# Designing a nanobody against TusE

The target is the sulfurtransferase TusE from Yersinia pestis: MLEFEGRIIDTDAQGYLKNSTDWSEALAPVLAEQEGITLTEPHWEVVRFVRAFYQEFNTSPAIRMLVKAMAQKYGEEKGNSRYLYRLFPKGPAKQATKIAGLPKPVKCI

The starting nanobody, numbered sequentially rather than by an antibody scheme, is: QVQLVESGGGMVQPGGSLRLSCAASGFTSDKYLDSWVRRAPGKGPEWVSVIFSDGVTPSYADSVEGRFTISRDNAKNTLYLQMNSLKPEDTALYYCARLDLGPPPFKAYWGQGTQVTVSS

Modelled complex:
Amino acid sequence: MLEFEGRIIDTDAQGYLKNSTDWSEALAPVLAEQEGITLTEPHWEVVRFVRAFYQEFNTSPAIRMLVKAMAQKYGEEKGNSRYLYRLFPKGPAKQATKIAGLPKPVKCI
Amino acid sequence: QVQLVESGGGMVQPGGSLRLSCAASGFTSDKYLDSWVRRAPGKGPEWVSVIFSDGVTPSYADSVEGRFTISRDNAKNTLYLQMNSLKPEDTALYYCARLDLGPPPFKAYWGQGTQVTVSS
């Protein structure tokens, strides 16, 4: 559980939201802080893609998919695993999914 | 006016093959991710396979890997799903979908679906 704006937000033991409807753009920095991350616009670029992907395909992208998507959208400077691990040191797919308020990935693509 | 139109569904016996097609028209972006998603009776949507616009790095659900092949023909602007060794559990309505990787917000487009029925 975590506290946000005077409310208790349900999270599992690993920090994933239990109720996806609790997510907001205002909550995302708090989730990122739990991961040791200060959200910046580069982080948001990834988080927005992960949310869009999940909303359409009901699954979260794996690192290989993230790299390709970022490369196609923003170019090779942002579409490589070194850059993504710099933004999300404990795992771009895992951390971006968590900060995006999405369920823990069962199987990544 | 953008459009995705699936075809190639039908009835087939277990062990048979079908090739699904998805004709795309009206799209202006060359940066996108195409996919096949299926919905079996009484079940929610299940992604099946995905491929980027450059035709590289296809990905498959575990349940179909080794049996299904996603591909593109860029000259015809058509997405394909070759389905081999079909099983009764592959019975579903199959949709193609395109996630446009252009300017935000990212936009998804869906076809109408084509029915695949695998039965003796």

All structures and binding effects described here, however plausible, are computed and have not been measured.

## The aromatic patch and the neighbouring helix

The first step combines L33I in the binder's CDR1 with F52L in CDR2. L33 rests on target F53 and F57, while F52 lies along a target helix at M65, K68, A69 and Q72. What the pair does, in the prediction, is reduce binding, so the starting design remains the current lead. I33 touches target F49, F53 and M65, L52 loses target A69, and the salt bridge from binder D54 to target K68 breaks. Either mutation could be responsible.

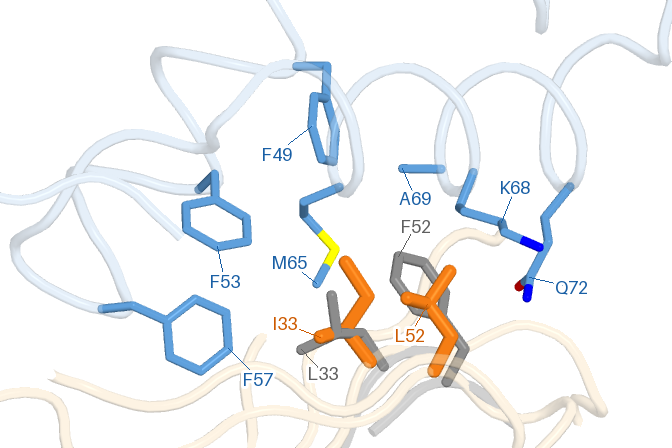
L33I and F52L, with old side chains in gray, new ones in orange, and target residues including F53, F57 and M65 in blue. These views use one predicted model apiece and draw its polar contacts as dashes; the description keeps to bonds found in a majority of the models.

The next step makes L33I alone, changing the side chain against target F53 and F57. Applied to this binder, it is predicted to be neutral and is not kept. I33 touches target F49 instead, so one hydrophobic contact may be compensating for others.

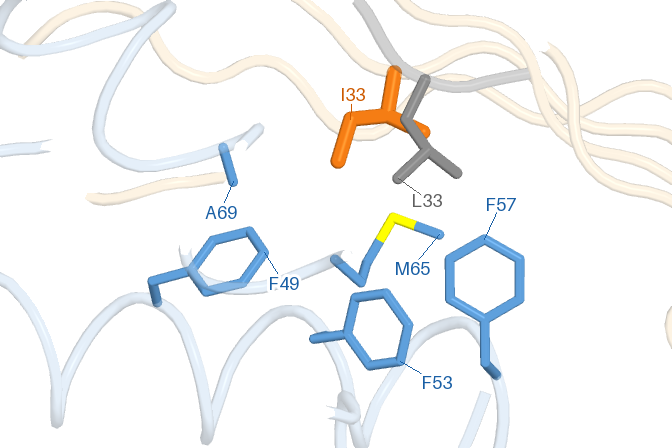
L33I among target F49, F53 and F57.

In CDR3, L99R is paired with F106Y. L99 sits against target F53 and F57, and F106 against target R48, F49, A52 and K73. The predicted outcome is a large loss of binding, and the complex cannot be modelled reliably. Burying arginine's charge among aromatic rings is a plausible cause, though this step does not separate the mutations.

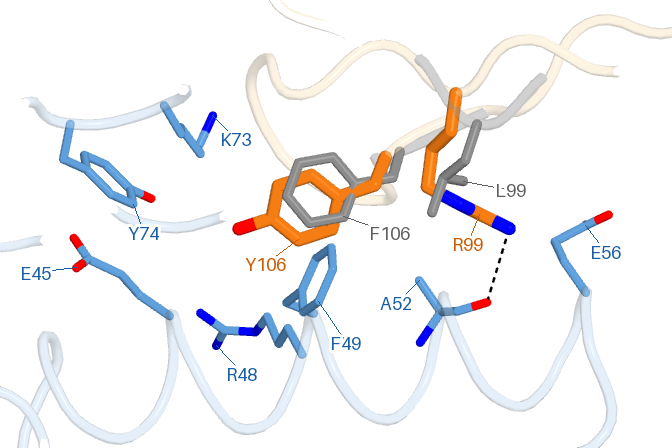
L99R and F106Y near target R48, F49, A52, E56 and K73.

Taken alone, F52L removes the ring lying on target M65, K68, A69 and Q72. What it does is reduce predicted binding slightly. L52 no longer reaches target Q72, and binder D54 again loses its salt bridge. A broad ring probably covers this helix a little better than leucine does.

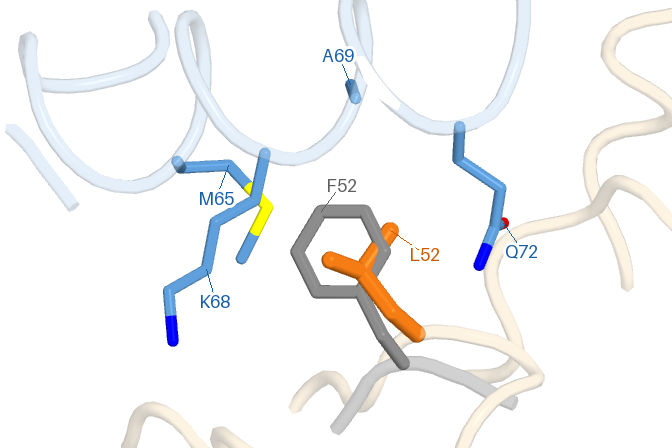
F52L against target M65, K68, A69 and Q72.

## The CDR3 base and the surrounding loops

A108R lengthens a CDR3 residue that touches target E56. It is predicted to be neutral for binding, and alanine stays. R108 contacts target Q55 and E56 and hydrogen bonds to the Q55 backbone, but forms no salt bridge. Binder S53 meanwhile loses its hydrogen bond to target Q72, so gains and losses may cancel.

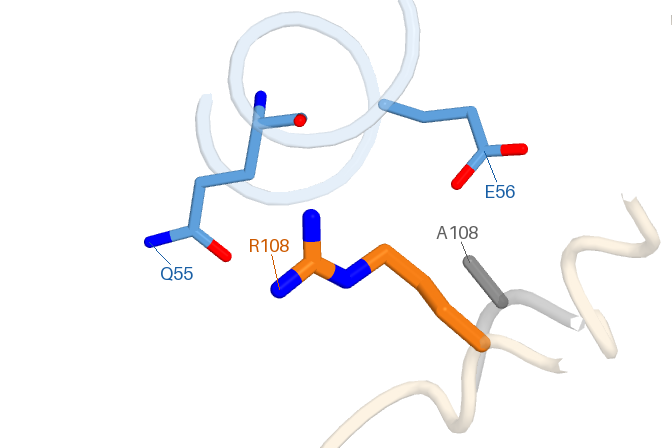
A108R beside target Q55 and E56.

V50G removes a CDR2 side chain touching target M65, while L99R replaces the leucine on target F53 and F57. The computed outcome is a large loss of binding, with no dependable arrangement of the two proteins. Both variants containing R99 fare badly, which casts suspicion on the charge, although a cavity left by glycine could also contribute.

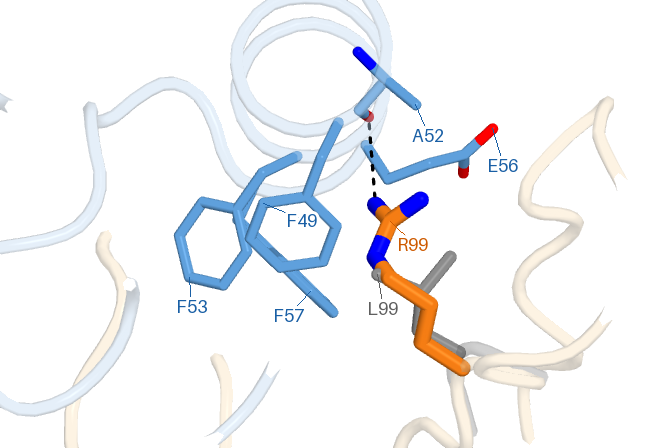
L99R near target F49, F53, E56 and F57.

K31N changes a CDR1 lysine that only grazes target Q72. Its modelled effect is to reduce binding. The variant cannot be placed on the target with confidence, and the lysine's faint contact does not explain the loss.

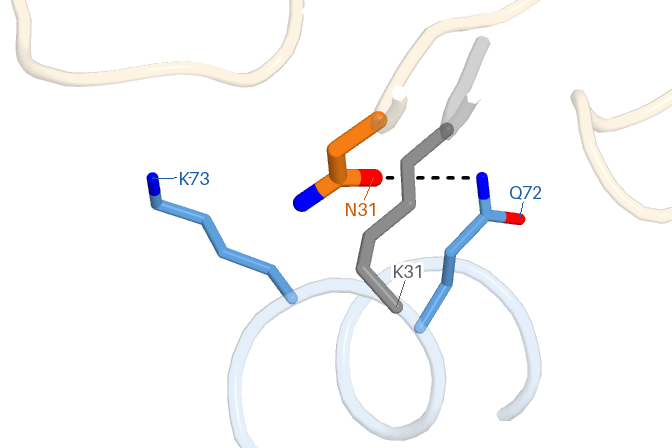
K31N near target Q72 and K73.

L33V and F52L together shrink the side chains on target F53 and F57 and on the target helix from M65 to Q72. The pair is predicted to be detrimental to binding. L52 retains the ring's partners here, while V33 keeps only target F57. Trimming both residues may leave the packing too loose.

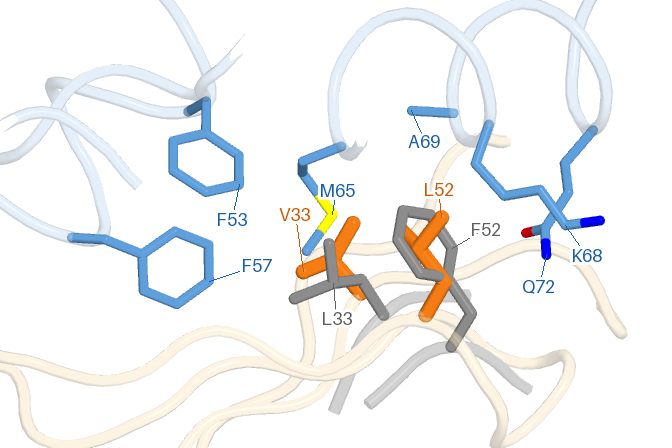
L33V and F52L with target F53, F57, M65 and Q72.

A108G removes the methyl group that meets target E56. The predicted outcome is a gain in binding, and this variant becomes the current lead. G108 hardly reaches E56, while binder L33 adds a contact with target F49. Glycine allows backbone angles that other residues disfavor, which may help CDR3 settle.

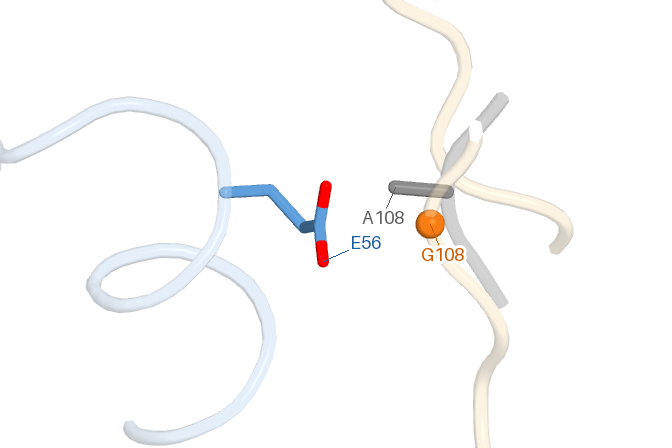
A108G beside target E56.

On this background, L33V shortens a side chain that now touches target F49, F53 and F57. What it does is boost predicted binding, so V33 joins G108 in the current lead. Valine retains only F57, but binder A97 now meets that ring too, and the backbone of binder Y109 hydrogen bonds to target E56. The smaller residue may let CDR3 approach more closely, at least with binder F52 and G108 present.

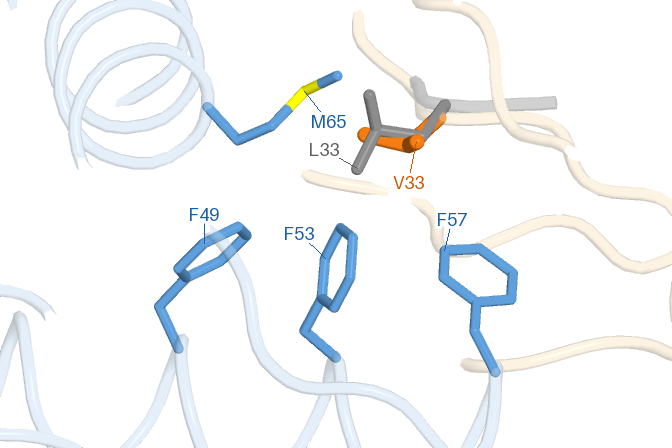
L33V among target F49, F53, F57 and M65.

Y109G strips the ring from the CDR3 residue whose backbone bonds to target E56. The prediction is that it is probably detrimental, and tyrosine stays. The backbone bond survives, but binder L99 and W110 lose interactions with E56. The tyrosine may help position its neighbours.

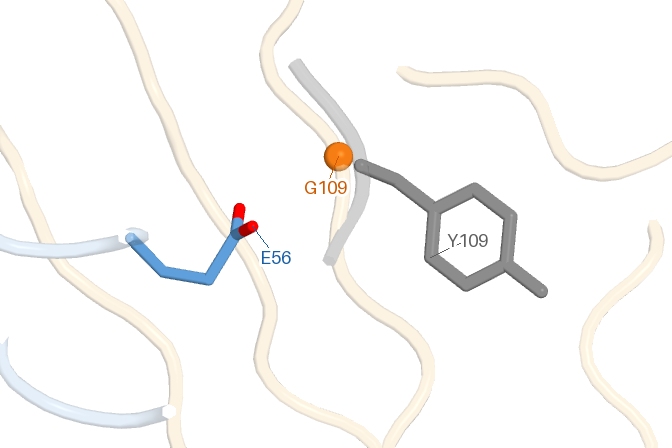
Y109G next to target E56.

## CDR2 and CDR1 along the target helices

P58I replaces a CDR2 proline that has no persistent contact with the target. The computed outcome is a gain in binding, and I58 is carried forward. Its backbone hydrogen bonds to target R64, while binder D54 and T57 settle against target K68. Proline has a restricted backbone and no amide hydrogen, so the benefit may come from freeing the main chain.

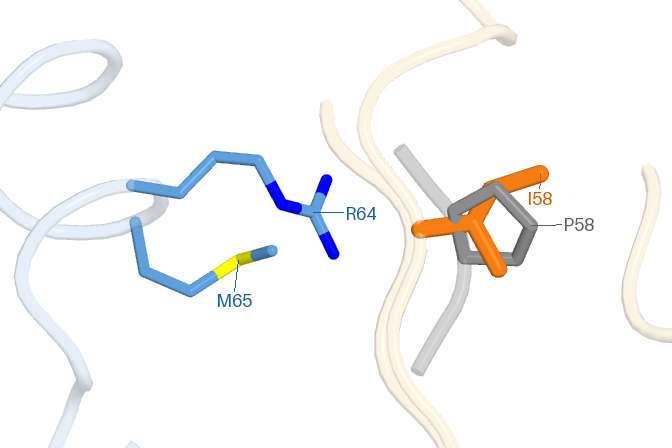
P58I near target R64 and M65.

V33I adds a carbon to the valine resting on target F57. In the model, it leaves binding much as it was, and the current lead keeps valine. I33 spans target F49, F53 and F57, while binder D54 packs less closely with target K68. Broader contact at one position need not improve the whole interface.

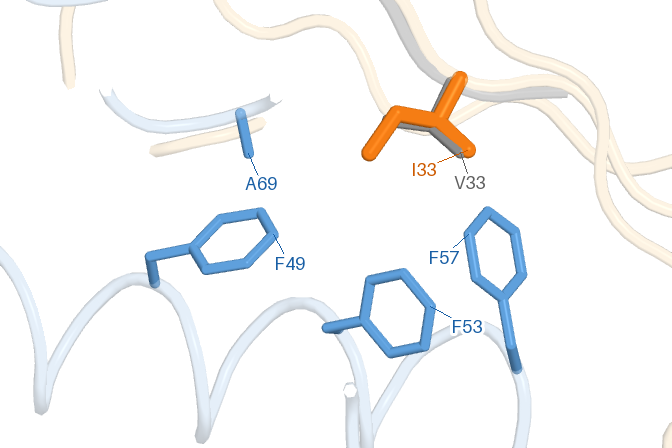
V33I among target F49, F53, F57 and A69.

K31S replaces the lysine that brushes target Q72. Applied to this binder, it is predicted to be detrimental. Serine gains a hydrogen bond to Q72, but binder W47 and V50 lose target F57, and binder L101 loses target A69. Since asparagine also fares worse, lysine's length or charge may matter indirectly.

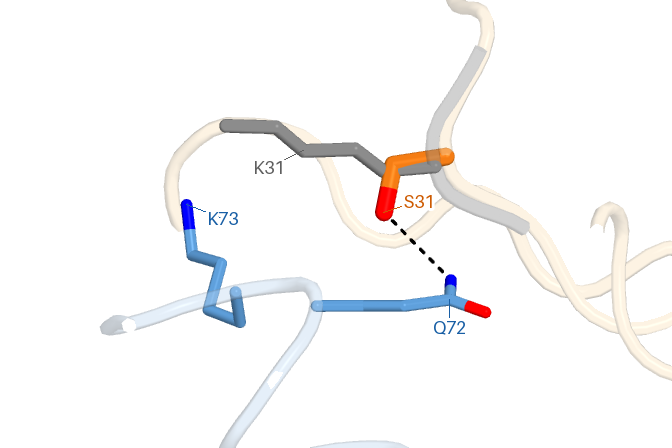
K31S near target Q72 and K73.

## The CDR3 tip and the interface rim

F106Y adds a hydroxyl to the ring nestled among target R48, F49, A52 and K73. The expected outcome is no real change in binding, and phenylalanine stays. Tyrosine keeps the same partners, suggesting that either ring fits. That points further toward L99R as the problem in their earlier pairing, though the background differs.

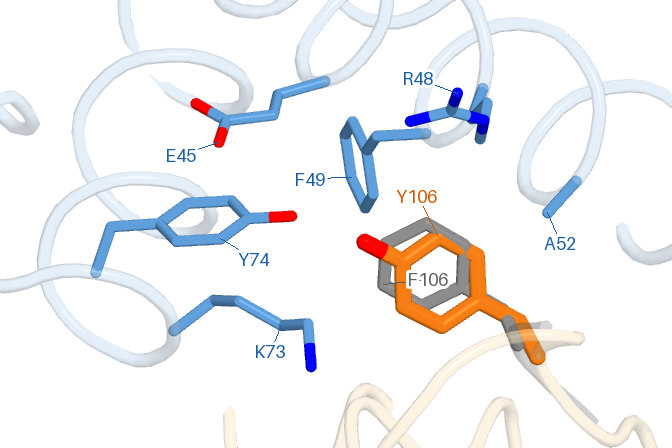
F106Y among target R48, F49, A52 and K73.

V33I is next combined with P104G in CDR3. V33 touches target F57, and P104 only skims target K73. What the pair does is boost predicted binding, and both mutations enter the current lead. I33 again spans target F49, F53 and F57, and the G104 backbone hydrogen bonds to K73. Because V33I alone is neutral on the same background, P104G likely makes the difference, perhaps by letting the loop turn toward the lysine.

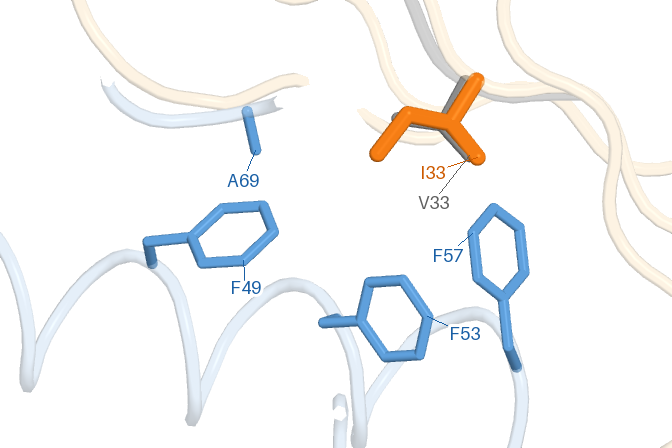
V33I with target F49, F53, F57 and A69.

Y32N in CDR1 comes with G108K in CDR3. The old residues make only glancing contact with target Q72 and E56, respectively. The pair is predicted to be strongly detrimental and is dropped. Neither new residue engages the target closely, while binder I33 loses target F53 and framework P45 loses target N58. Altered loop shapes could be the cause, but neither mutation can be singled out.

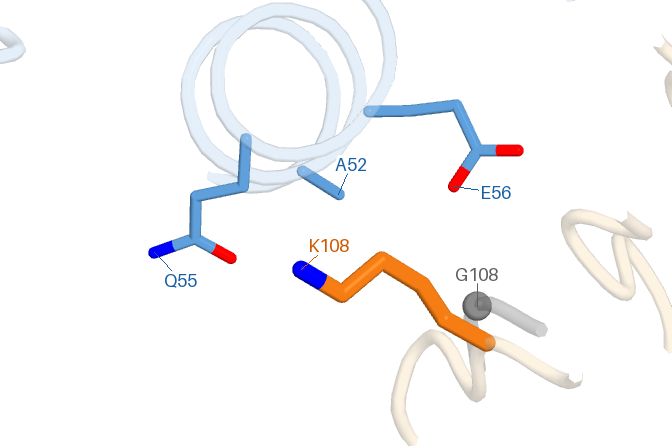
G108K near target A52, Q55 and E56.

S53H enlarges a CDR2 serine now at the fringe of target Q72, and G104Q replaces the glycine bonded to target K73. The predicted outcome is a loss of binding, so neither is kept. H53 lies against Q72 and hydrogen bonds to it, but Q104 loses the backbone bond, and binder L101 leaves target A69 and Q72. Crowding by histidine or a less pliable CDR3 could each account for this.

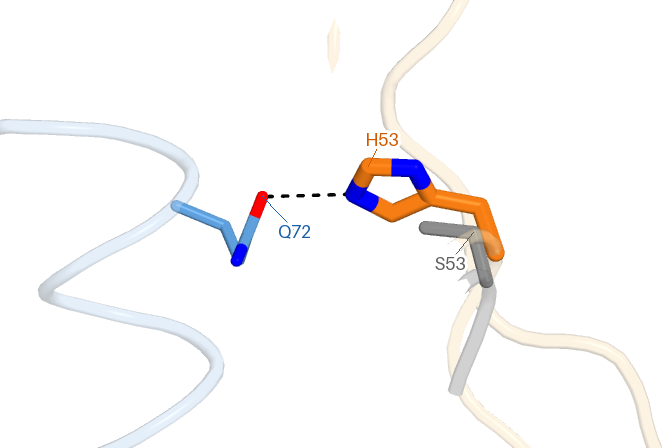
S53H beside target Q72.

## The whole interface

The best design overall carries L33I, P58I, P104G and A108G. Its interface is modelled with confidence, and it is predicted to bind far better than the starting nanobody.

Its sequence is: QVQLVESGGGMVQPGGSLRLSCAASGFTSDKYIDSWVRRAPGKGPEWVSVIFSDGVTISYADSVEGRFTISRDNAKNTLYLQMNSLKPEDTALYYCARLDLGPGPFKGYWGQGTQVTVSS

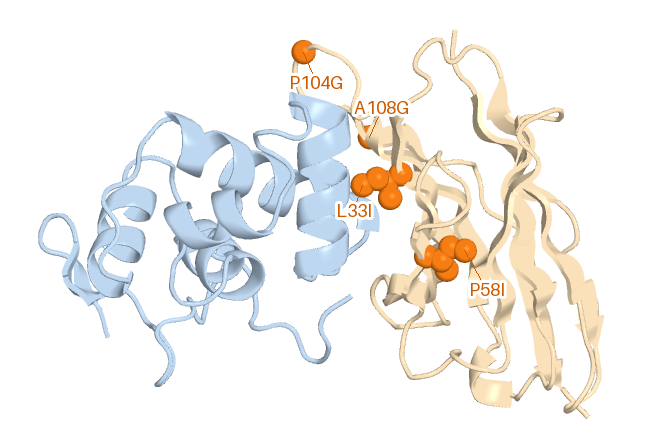
The final complex, with the target in pale blue, the binder in pale orange and side chains that differ from the start as orange spheres.

The predictions favor a hydrophobic surface over target F49, F53 and F57. Binder L99 and an aliphatic residue at position 33 cover these rings, supported by V37, W47, V50, A97 and L101. Both valine and isoleucine serve at 33, with effects that depend on the surrounding residues. Aromatic side chains suit the flanks: phenylalanine at binder position 52 against target M65, K68 and A69, and phenylalanine or tyrosine at binder position 106 against target R48, F49, A52 and K73.

Polar contacts surround this core. Binder D54 and D62 form salt bridges with target K68 and K107, binder W110 hydrogen bonds to target E56, and the backbones of binder G102 and G104 bond to target K73. Within the binder's loops, the predictions favor glycine at 104 and 108, isoleucine over proline at 58, lysine at 31 and probably tyrosine at 109.

They disfavor short polar residues at binder position 31 and, mildly, leucine at 52. Arginine at 99 is best avoided, as are the combinations Y32N with G108K and S53H with G104Q, although the evidence for each comes only from paired mutations.